An aspartate closing a run of three acidic loop residues stands out on the target, an HPr family phosphocarrier protein from Robinsoniella. The binder is an antibody Fv, numbered sequentially along each chain. All structures and outcomes here are computed predictions, and none has been measured.

Target: MNRGMKINLNEVSKAQEFVKLCSTYEDDVNVYSGRYILDGKSIIGIFSADLSQTVQAEILTPDKAVADDFYTKISKYGVK

Starting design: VH: EVQLQQSGAELVKPGASVKLSCKASGYTFTDYRMHWVKQRPGQGLEWIGLINLKRGKAYYNEKFKTRATLTVDKSSSTAYMQLSSLTSEDSAVYYCARMGFGIEVNYLDVWGTGTTVTVSS VL: QIVLTQSPALMAASPGEKVTITCSVSSSSSLGYLHWYQQKSETSPKPWIYGDDDLASGVPIRFSGSGSGTSYSLTISSLEAEDAATYYCQQEPRVRLTFGGGTKLEIK

In silico complex, binder last:
Amino acid sequence: MNRGMKINLNEVSKAQEFVKLCSTYEDDVNVYSGRYILDGKSIIGIFSADLSQTVQAEILTPDKAVADDFYTKISKYGVK
Amino acid sequence: EVQLQQSGAELVKPGASVKLSCKASGYTFTDYRMHWVKQRPGQGLEWIGLINLKRGKAYYNEKFKTRATLTVDKSSSTAYMQLSSLTSEDSAVYYCARMGFGIEVNYLDVWGTGTTVTVSS
Amino acid sequence: QIVLTQSPALMAASPGEKVTITCSVSSSSSLGYLHWYQQKSETSPKPWIYGDDDLASGVPIRFSGSGSGTSYSLTISSLEAEDAATYYCQQEPRVRLTFGGGTKLEIK
Repeated sequence: MNRGMKINLNEVSKAQEFVKLCSTYEDDVNVYSGRYILDGKSIIGIFSADLSQTVQAEILTPDKAVADDFYTKISKYGVK
Repeated sequence: EVQLQQSGAELVKPGASVKLSCKASGYTFTDYRMHWVKQRPGQGLEWIGLINLKRGKAYYNEKFKTRATLTVDKSSSTAYMQLSSLTSEDSAVYYCARMGFGIEVNYLDVWGTGTTVTVSS
Repeated sequence: QIVLTQSPALMAASPGEKVTITCSVSSSSSLGYLHWYQQKSETSPKPWIYGDDDLASGVPIRFSGSGSGTSYSLTISSLEAEDAATYYCQQEPRVRLTFGGGTKLEIK
């Protein structure tokens, strides 16, 4: 299922940095934790998830260049 | 009580514009995206576009992109859709429907009451 | 460009019959969950089955959803008169939503 990139936000600093990054884009960012859909721009929303588990991040944009830029920048949170 | 109350029926002439409203109650308005859907009589559902209610960013079906404008008034918890250059093909029921964050998968969980637009000369 | 093709477009069945309606997705790429909405005459659509196979609140257990990839079905194990409606599938391609053309189910 293509719901964006699998990432780990298993440290407070990673989650905070991720939320700040998402906030630099106009487009919404969905964070999928199981069947839950969280707002990637909401620190409170992100901390409501079980961050010990892998989540998926997807930018909701029709613009391929914006999407490629986003996924490049969040790859540092990627799972191996 | 989660509700999406839509404005009343519109009778308009070809070439005119119409601005439809969708007033939300019973939940935190800006936590959701608002989608707009068209349904002609006896026909299926056609997606018009969506708007992020917190940030105001809108996305459109290419078919409607030049004539539809989605806006939001956060202070009144009301989303709007304006459709210009109306023709008889625009005679339809127009729905707003929310899609949000939370425990559920991403689907249109609450639909508005619908607004009937009739374009007649 | 995702196209959802529902089959049949129109059908009629007797109470007690098993009914299956299908939704085919034009792309083999996984784009997210498939959802079903029920719409009765003169009313707004209602969520019916979400996340491929979960029943929305209040939906009778005679309804089930199944499928994956490009082929999905809504099944009614034993048709009841109140099930007469039009059923729409919807697959969310993230920003843009796409609906199937609908299946109108009538009771004989």

That aspartate is D28, which faces heavy-chain R33, N52 and R55 in the starting model. Each variant is compared with the parent, the best design so far.

What does light-chain R94->G do, given that this CDR-L3 arginine forms a salt bridge with target E58? The variant scores above the start and becomes the parent. Glycine only grazes the target, while heavy-chain Y59 gains a hydrogen bond to target D28 and heavy-chain R33 loses its bridge there. Removing the long side chain may let the Fv settle differently.

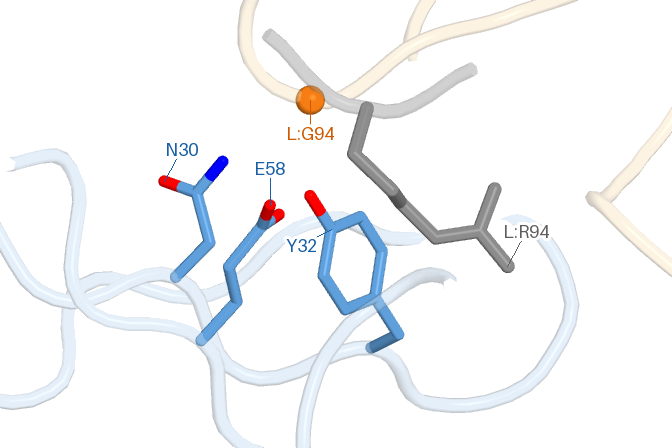
Light-chain R94->G near target N30, Y32 and E58, with the old binder laid onto the new pose (old side chain gray, new orange, target blue). Throughout, dashed lines are the polar contacts of just the one model drawn; the text goes by what most predictions agree on, which may be fewer bonds.

How does heavy-chain K57->R fare with light-chain V95->Y? The CDR-H2 lysine now only brushes target E26, D27 and D28, and the valine rests on target L60. The pair scores far above the parent and replaces it. Arginine forms salt bridges with E26 and D27, while tyrosine packs against target E58 and L60 and hydrogen-bonds through its backbone to target Y32 and E58. Either or both could explain the gain.

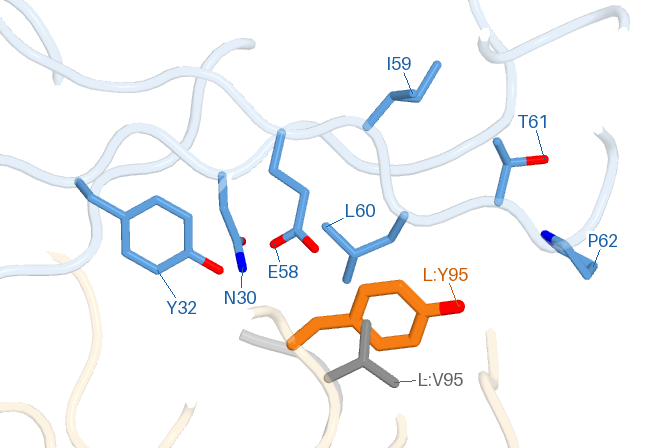
Light-chain V95->Y beside target Y32, E58 and L60.

What about heavy-chain I103->T with light-chain L31->F? The CDR-H3 isoleucine skims target Y36 and S48, and the CDR-L1 leucine lies against target N2. The variant comes out about level, so the parent stays. Both new residues repeat the old contacts, suggesting tolerant positions.

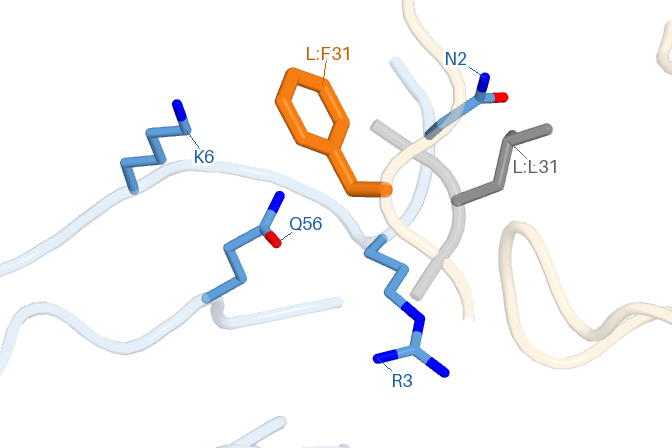
Light-chain L31->F near target N2 and R3.

What follows from heavy-chain R55->Y and V105->T? The arginine bridges to target D28 and D39 near the like-charged target K41, and the valine leans on target Y36. This variant scores far below the parent. Tyrosine hydrogen-bonds to D39 and packs on K41, threonine makes little contact, and heavy-chain R57 loses its bridge to target E26. The ring may unsettle neighboring contacts, though neither substitution is isolated.

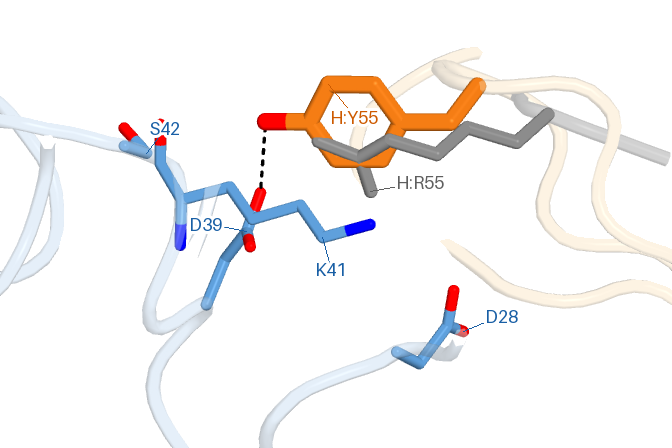
Heavy-chain R55->Y among target D28, D39 and K41.

What happens when heavy-chain F101->L, I103->T and V105->A join light-chain L31->F? The phenylalanine covers target I37, L38 and D39, the isoleucine skims Y36, the valine packs against it, and the leucine meets target N2. Scoring above the parent, all four are carried forward. L101 keeps only I37, T103 and A105 have no steady contact, and F31 grazes the target. A slimmer CDR-H3 may fit more easily, but the contacts do not explain the gain.

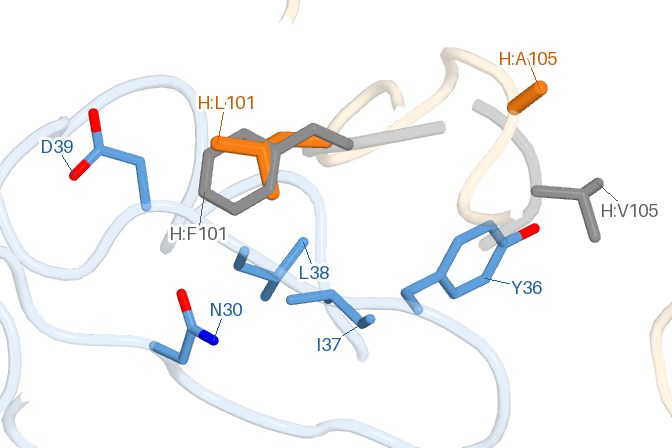
Heavy-chain F101->L and V105->A near target Y36, I37, L38 and D39.

How does heavy-chain R57->Y do alongside light-chain F31->Y, E92->D and P93->Y? R57 pairs with target E26 and D27, F31 brushes target N2 and R3, and E92 and P93 hydrogen-bond to R3 through their backbones. The result falls far below the parent. Y31 and D92 engage R3, but Y57 trades two salt bridges for a hydrogen bond, and Y93 has no steady contact. Those losses plausibly outweigh the gains.

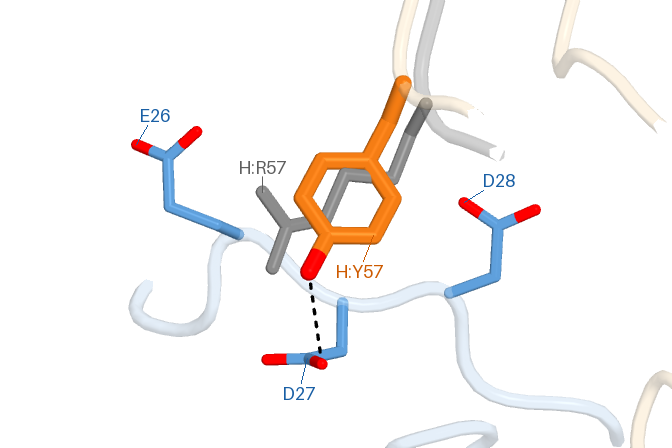
Heavy-chain R57->Y beside target E26, D27 and D28.

What comes of heavy-chain G100->P with light-chain Y33->F? The glycine has no steady contact, while the tyrosine lies on target G34 and R35. Together they score below the parent. Phenylalanine keeps that packing and proline makes no lasting contact, but heavy-chain N106 loses its hydrogen bond to the target I37 backbone. Proline may be constraining CDR-H3.

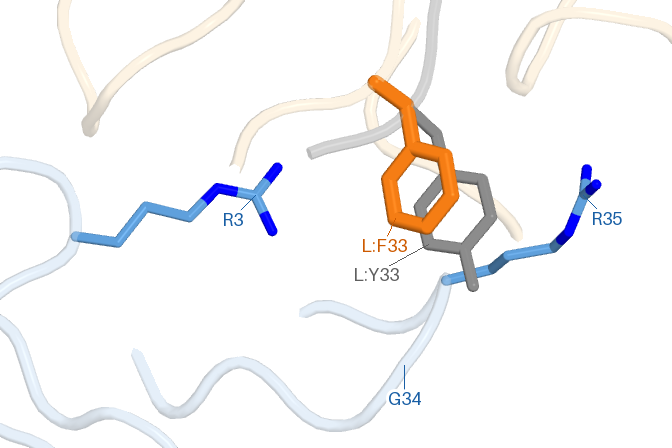
Light-chain Y33->F near target G34 and R35.

What is the effect of heavy-chain G102->I, where glycine pairs backbone to backbone with target I37? It scores far below the parent. Isoleucine only grazes the target, and the hydrogen bonds to I37 from both this position and heavy-chain N106 disappear. A branched side chain probably keeps the loop from lying close to the strand.

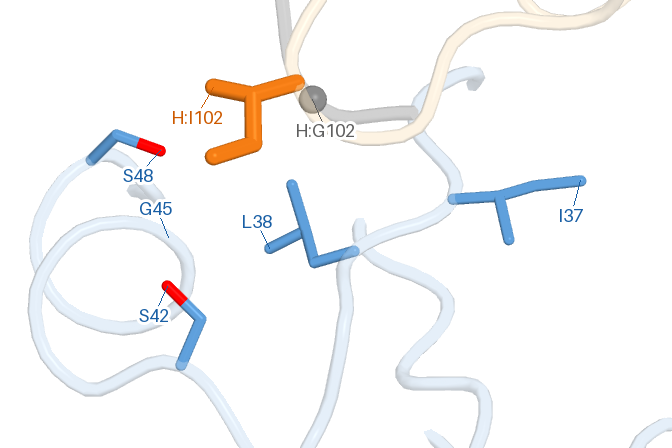
Heavy-chain G102->I near target I37, L38, G45 and S48.

And heavy-chain L101->E, replacing a leucine that rests on target I37? The variant lands below the parent. Glutamate gives up that packing and sits near target D39. Like-charge repulsion and lost hydrophobic contact are the likely costs, even though heavy-chain K54 and R55 gain bridges to D39.

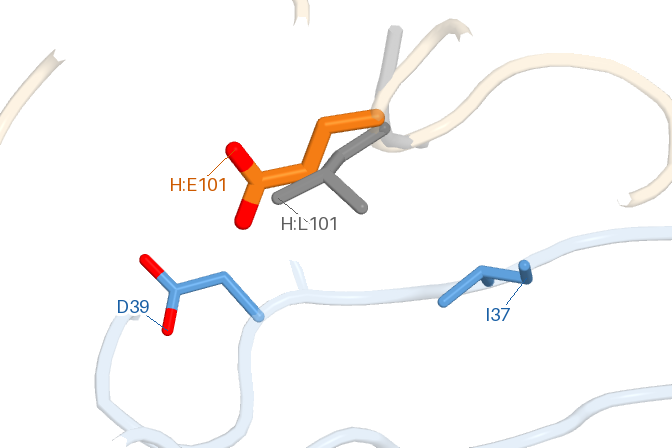
Heavy-chain L101->E beside target I37 and D39.

Where do heavy-chain N52->Q and light-chain Y33->D lead? The asparagine hydrogen-bonds to target D28, and the tyrosine covers target G34 and R35. The pair scores far below the parent. No reliable pose emerges, so the new contacts are unknown and the cause cannot be assigned.

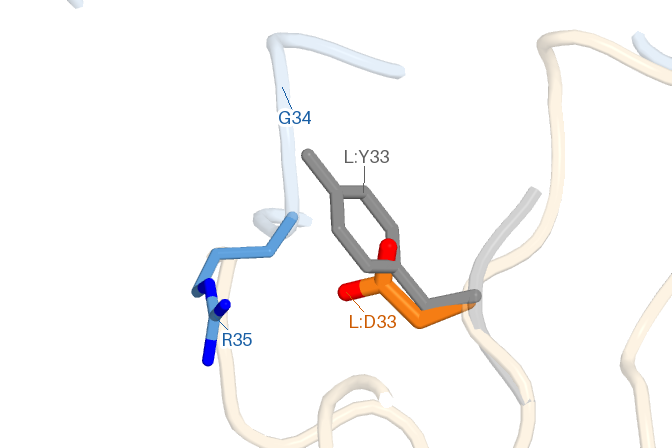
Light-chain Y33->D near target G34 and R35, with the variant laid onto the earlier design's pose.

What about heavy-chain R33->K, G102->S and N106->Y with light-chain F31->N? R33 bridges to target D28 and hydrogen-bonds to target N30, G102 and N106 hold the target I37 backbone, and F31 makes glancing contact. This combination ranks far below the parent. N31 gains hydrogen bonds to target N2 and R3, but lysine and serine hardly reach the target, and tyrosine merely packs on I37. Losing several polar anchors together probably accounts for the drop.

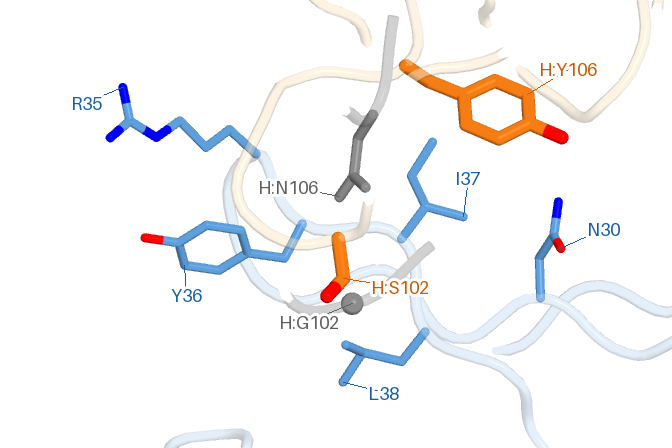
Heavy-chain N106->Y and G102->S near target Y36, I37 and L38.

What does light-chain P93->V change, given that proline packs on target N2 and shares a backbone hydrogen bond with target R3? It scores below the parent. Valine keeps the packing but loses the bond, suggesting that proline's ring holds CDR-L3 in a suitable shape.

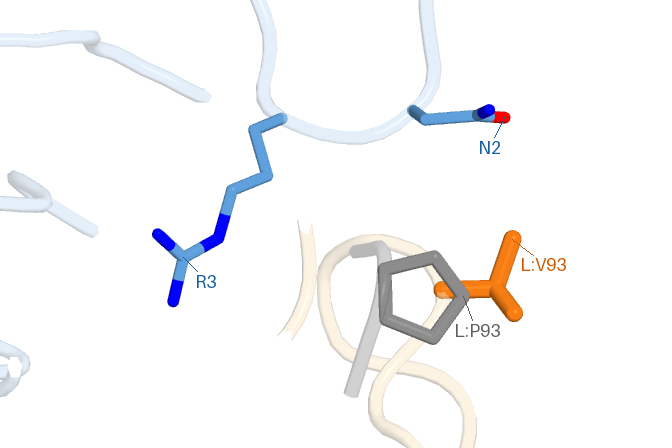
Light-chain P93->V beside target N2 and R3.

How do heavy-chain R33->Y and G102->Y fare with light-chain G32->D and Y33->L? The arginine holds target D28 and N30, G102 pairs with target I37, G32 skims target R3, and the tyrosine covers target G34 and R35. The variant finishes far below the parent. The arginine's salt bridge is gone, leucine keeps only R35, and aspartate finds no steady partner. Y102 retains its backbone bond and adds packing, yet heavy-chain N106 loses its bond to I37. Bulk at 102 may disturb the loop, though the causes cannot be separated.

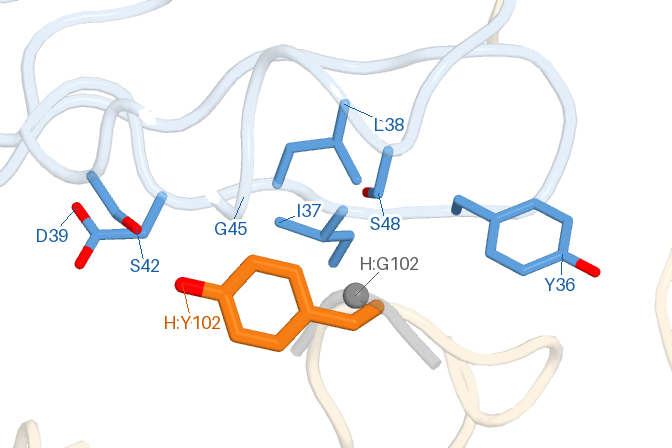
Heavy-chain G102->Y near target I37, L38, D39 and G45.

What happens with heavy-chain R55->T and light-chain Y33->F? The arginine bonds to target E26 and D28 while sitting near target K41, and the tyrosine rests on target G34 and R35. The score is essentially unchanged, and the parent stays. Phenylalanine keeps the packing, while threonine has no steady contact, so relief from K41 may offset the lost bonds. The result also points toward G100->P as the cost in the earlier variant with Y33->F.

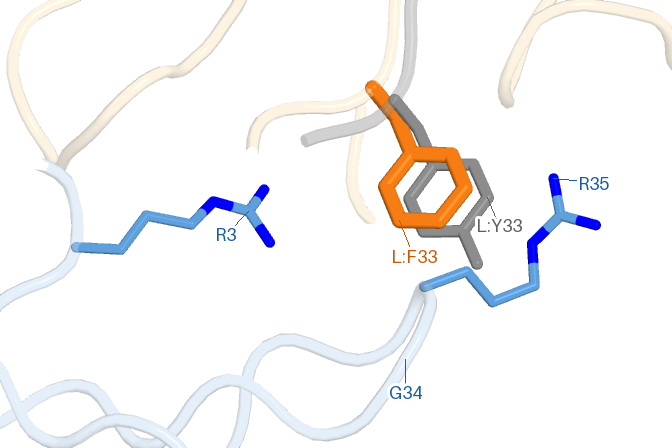
Light-chain Y33->F beside target R3, G34 and R35.

What does light-chain Y95->A do, where tyrosine packs against target E58 and L60? This variant scores below the parent. Alanine keeps L60 and the backbone hydrogen bond to E58, but packing on E58 is lost, as is the bond from light-chain P93 to target R3. The ring probably helps seat CDR-L3.

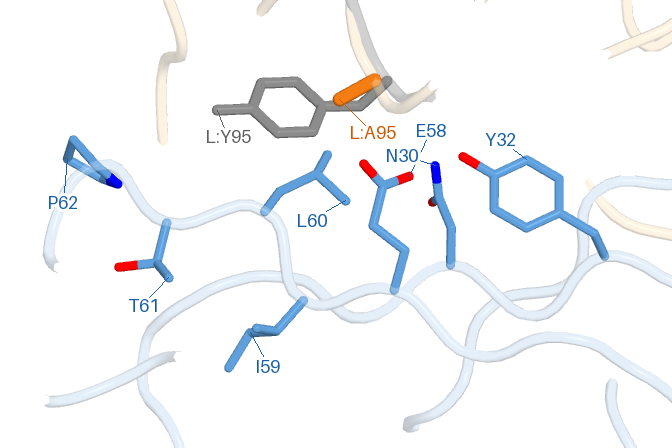
Light-chain Y95->A near target Y32, E58 and L60.

The best design overall carries heavy-chain K57->R, F101->L, I103->T and V105->A with light-chain L31->F, R94->G and V95->Y. It scores far above the start, with a confidently predicted interface.

Final design: VH: EVQLQQSGAELVKPGASVKLSCKASGYTFTDYRMHWVKQRPGQGLEWIGLINLKRGRAYYNEKFKTRATLTVDKSSSTAYMQLSSLTSEDSAVYYCARMGLGTEANYLDVWGTGTTVTVSS VL: QIVLTQSPALMAASPGEKVTITCSVSSSSSFGYLHWYQQKSETSPKPWIYGDDDLASGVPIRFSGSGSGTSYSLTISSLEAEDAATYYCQQEPGYRLTFGGGTKLEIK

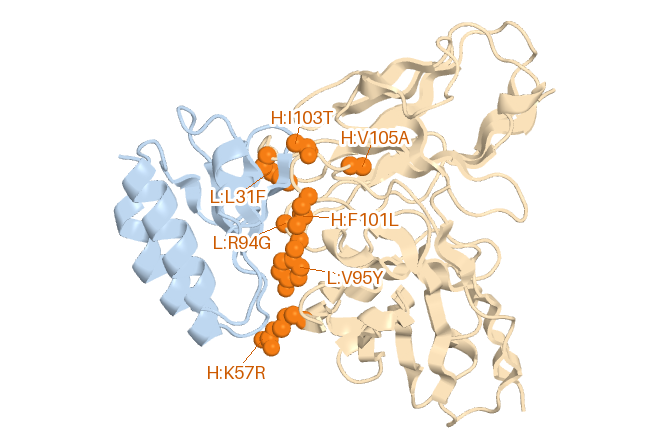
The final complex, target pale blue and binder pale orange, with side chains that differ from the start as orange spheres.

So what does this target want? At its acidic E26, D27 and D28, the predictions favor heavy-chain arginines at 33 and 57, supported by hydrogen bonds from N52 and Y59, though no variant tests these individually. Along target I37, they favor a hydrophobic heavy-chain residue at 101, glycine at 102 and asparagine at 106 to meet the backbone.

On the light chain, the best model places an aromatic ring at 33 and aspartates at 53 and 54 around target R35. Proline at 93 is favored beside target R3, as are glycine at 94 and tyrosine at 95 near target E58. Heavy-chain 103 and light-chain 31 appear tolerant, and heavy-chain 55 seems to accept threonine. The predictions argue against a side chain at heavy-chain 102, an acid facing target D39, and probably proline at heavy-chain 100.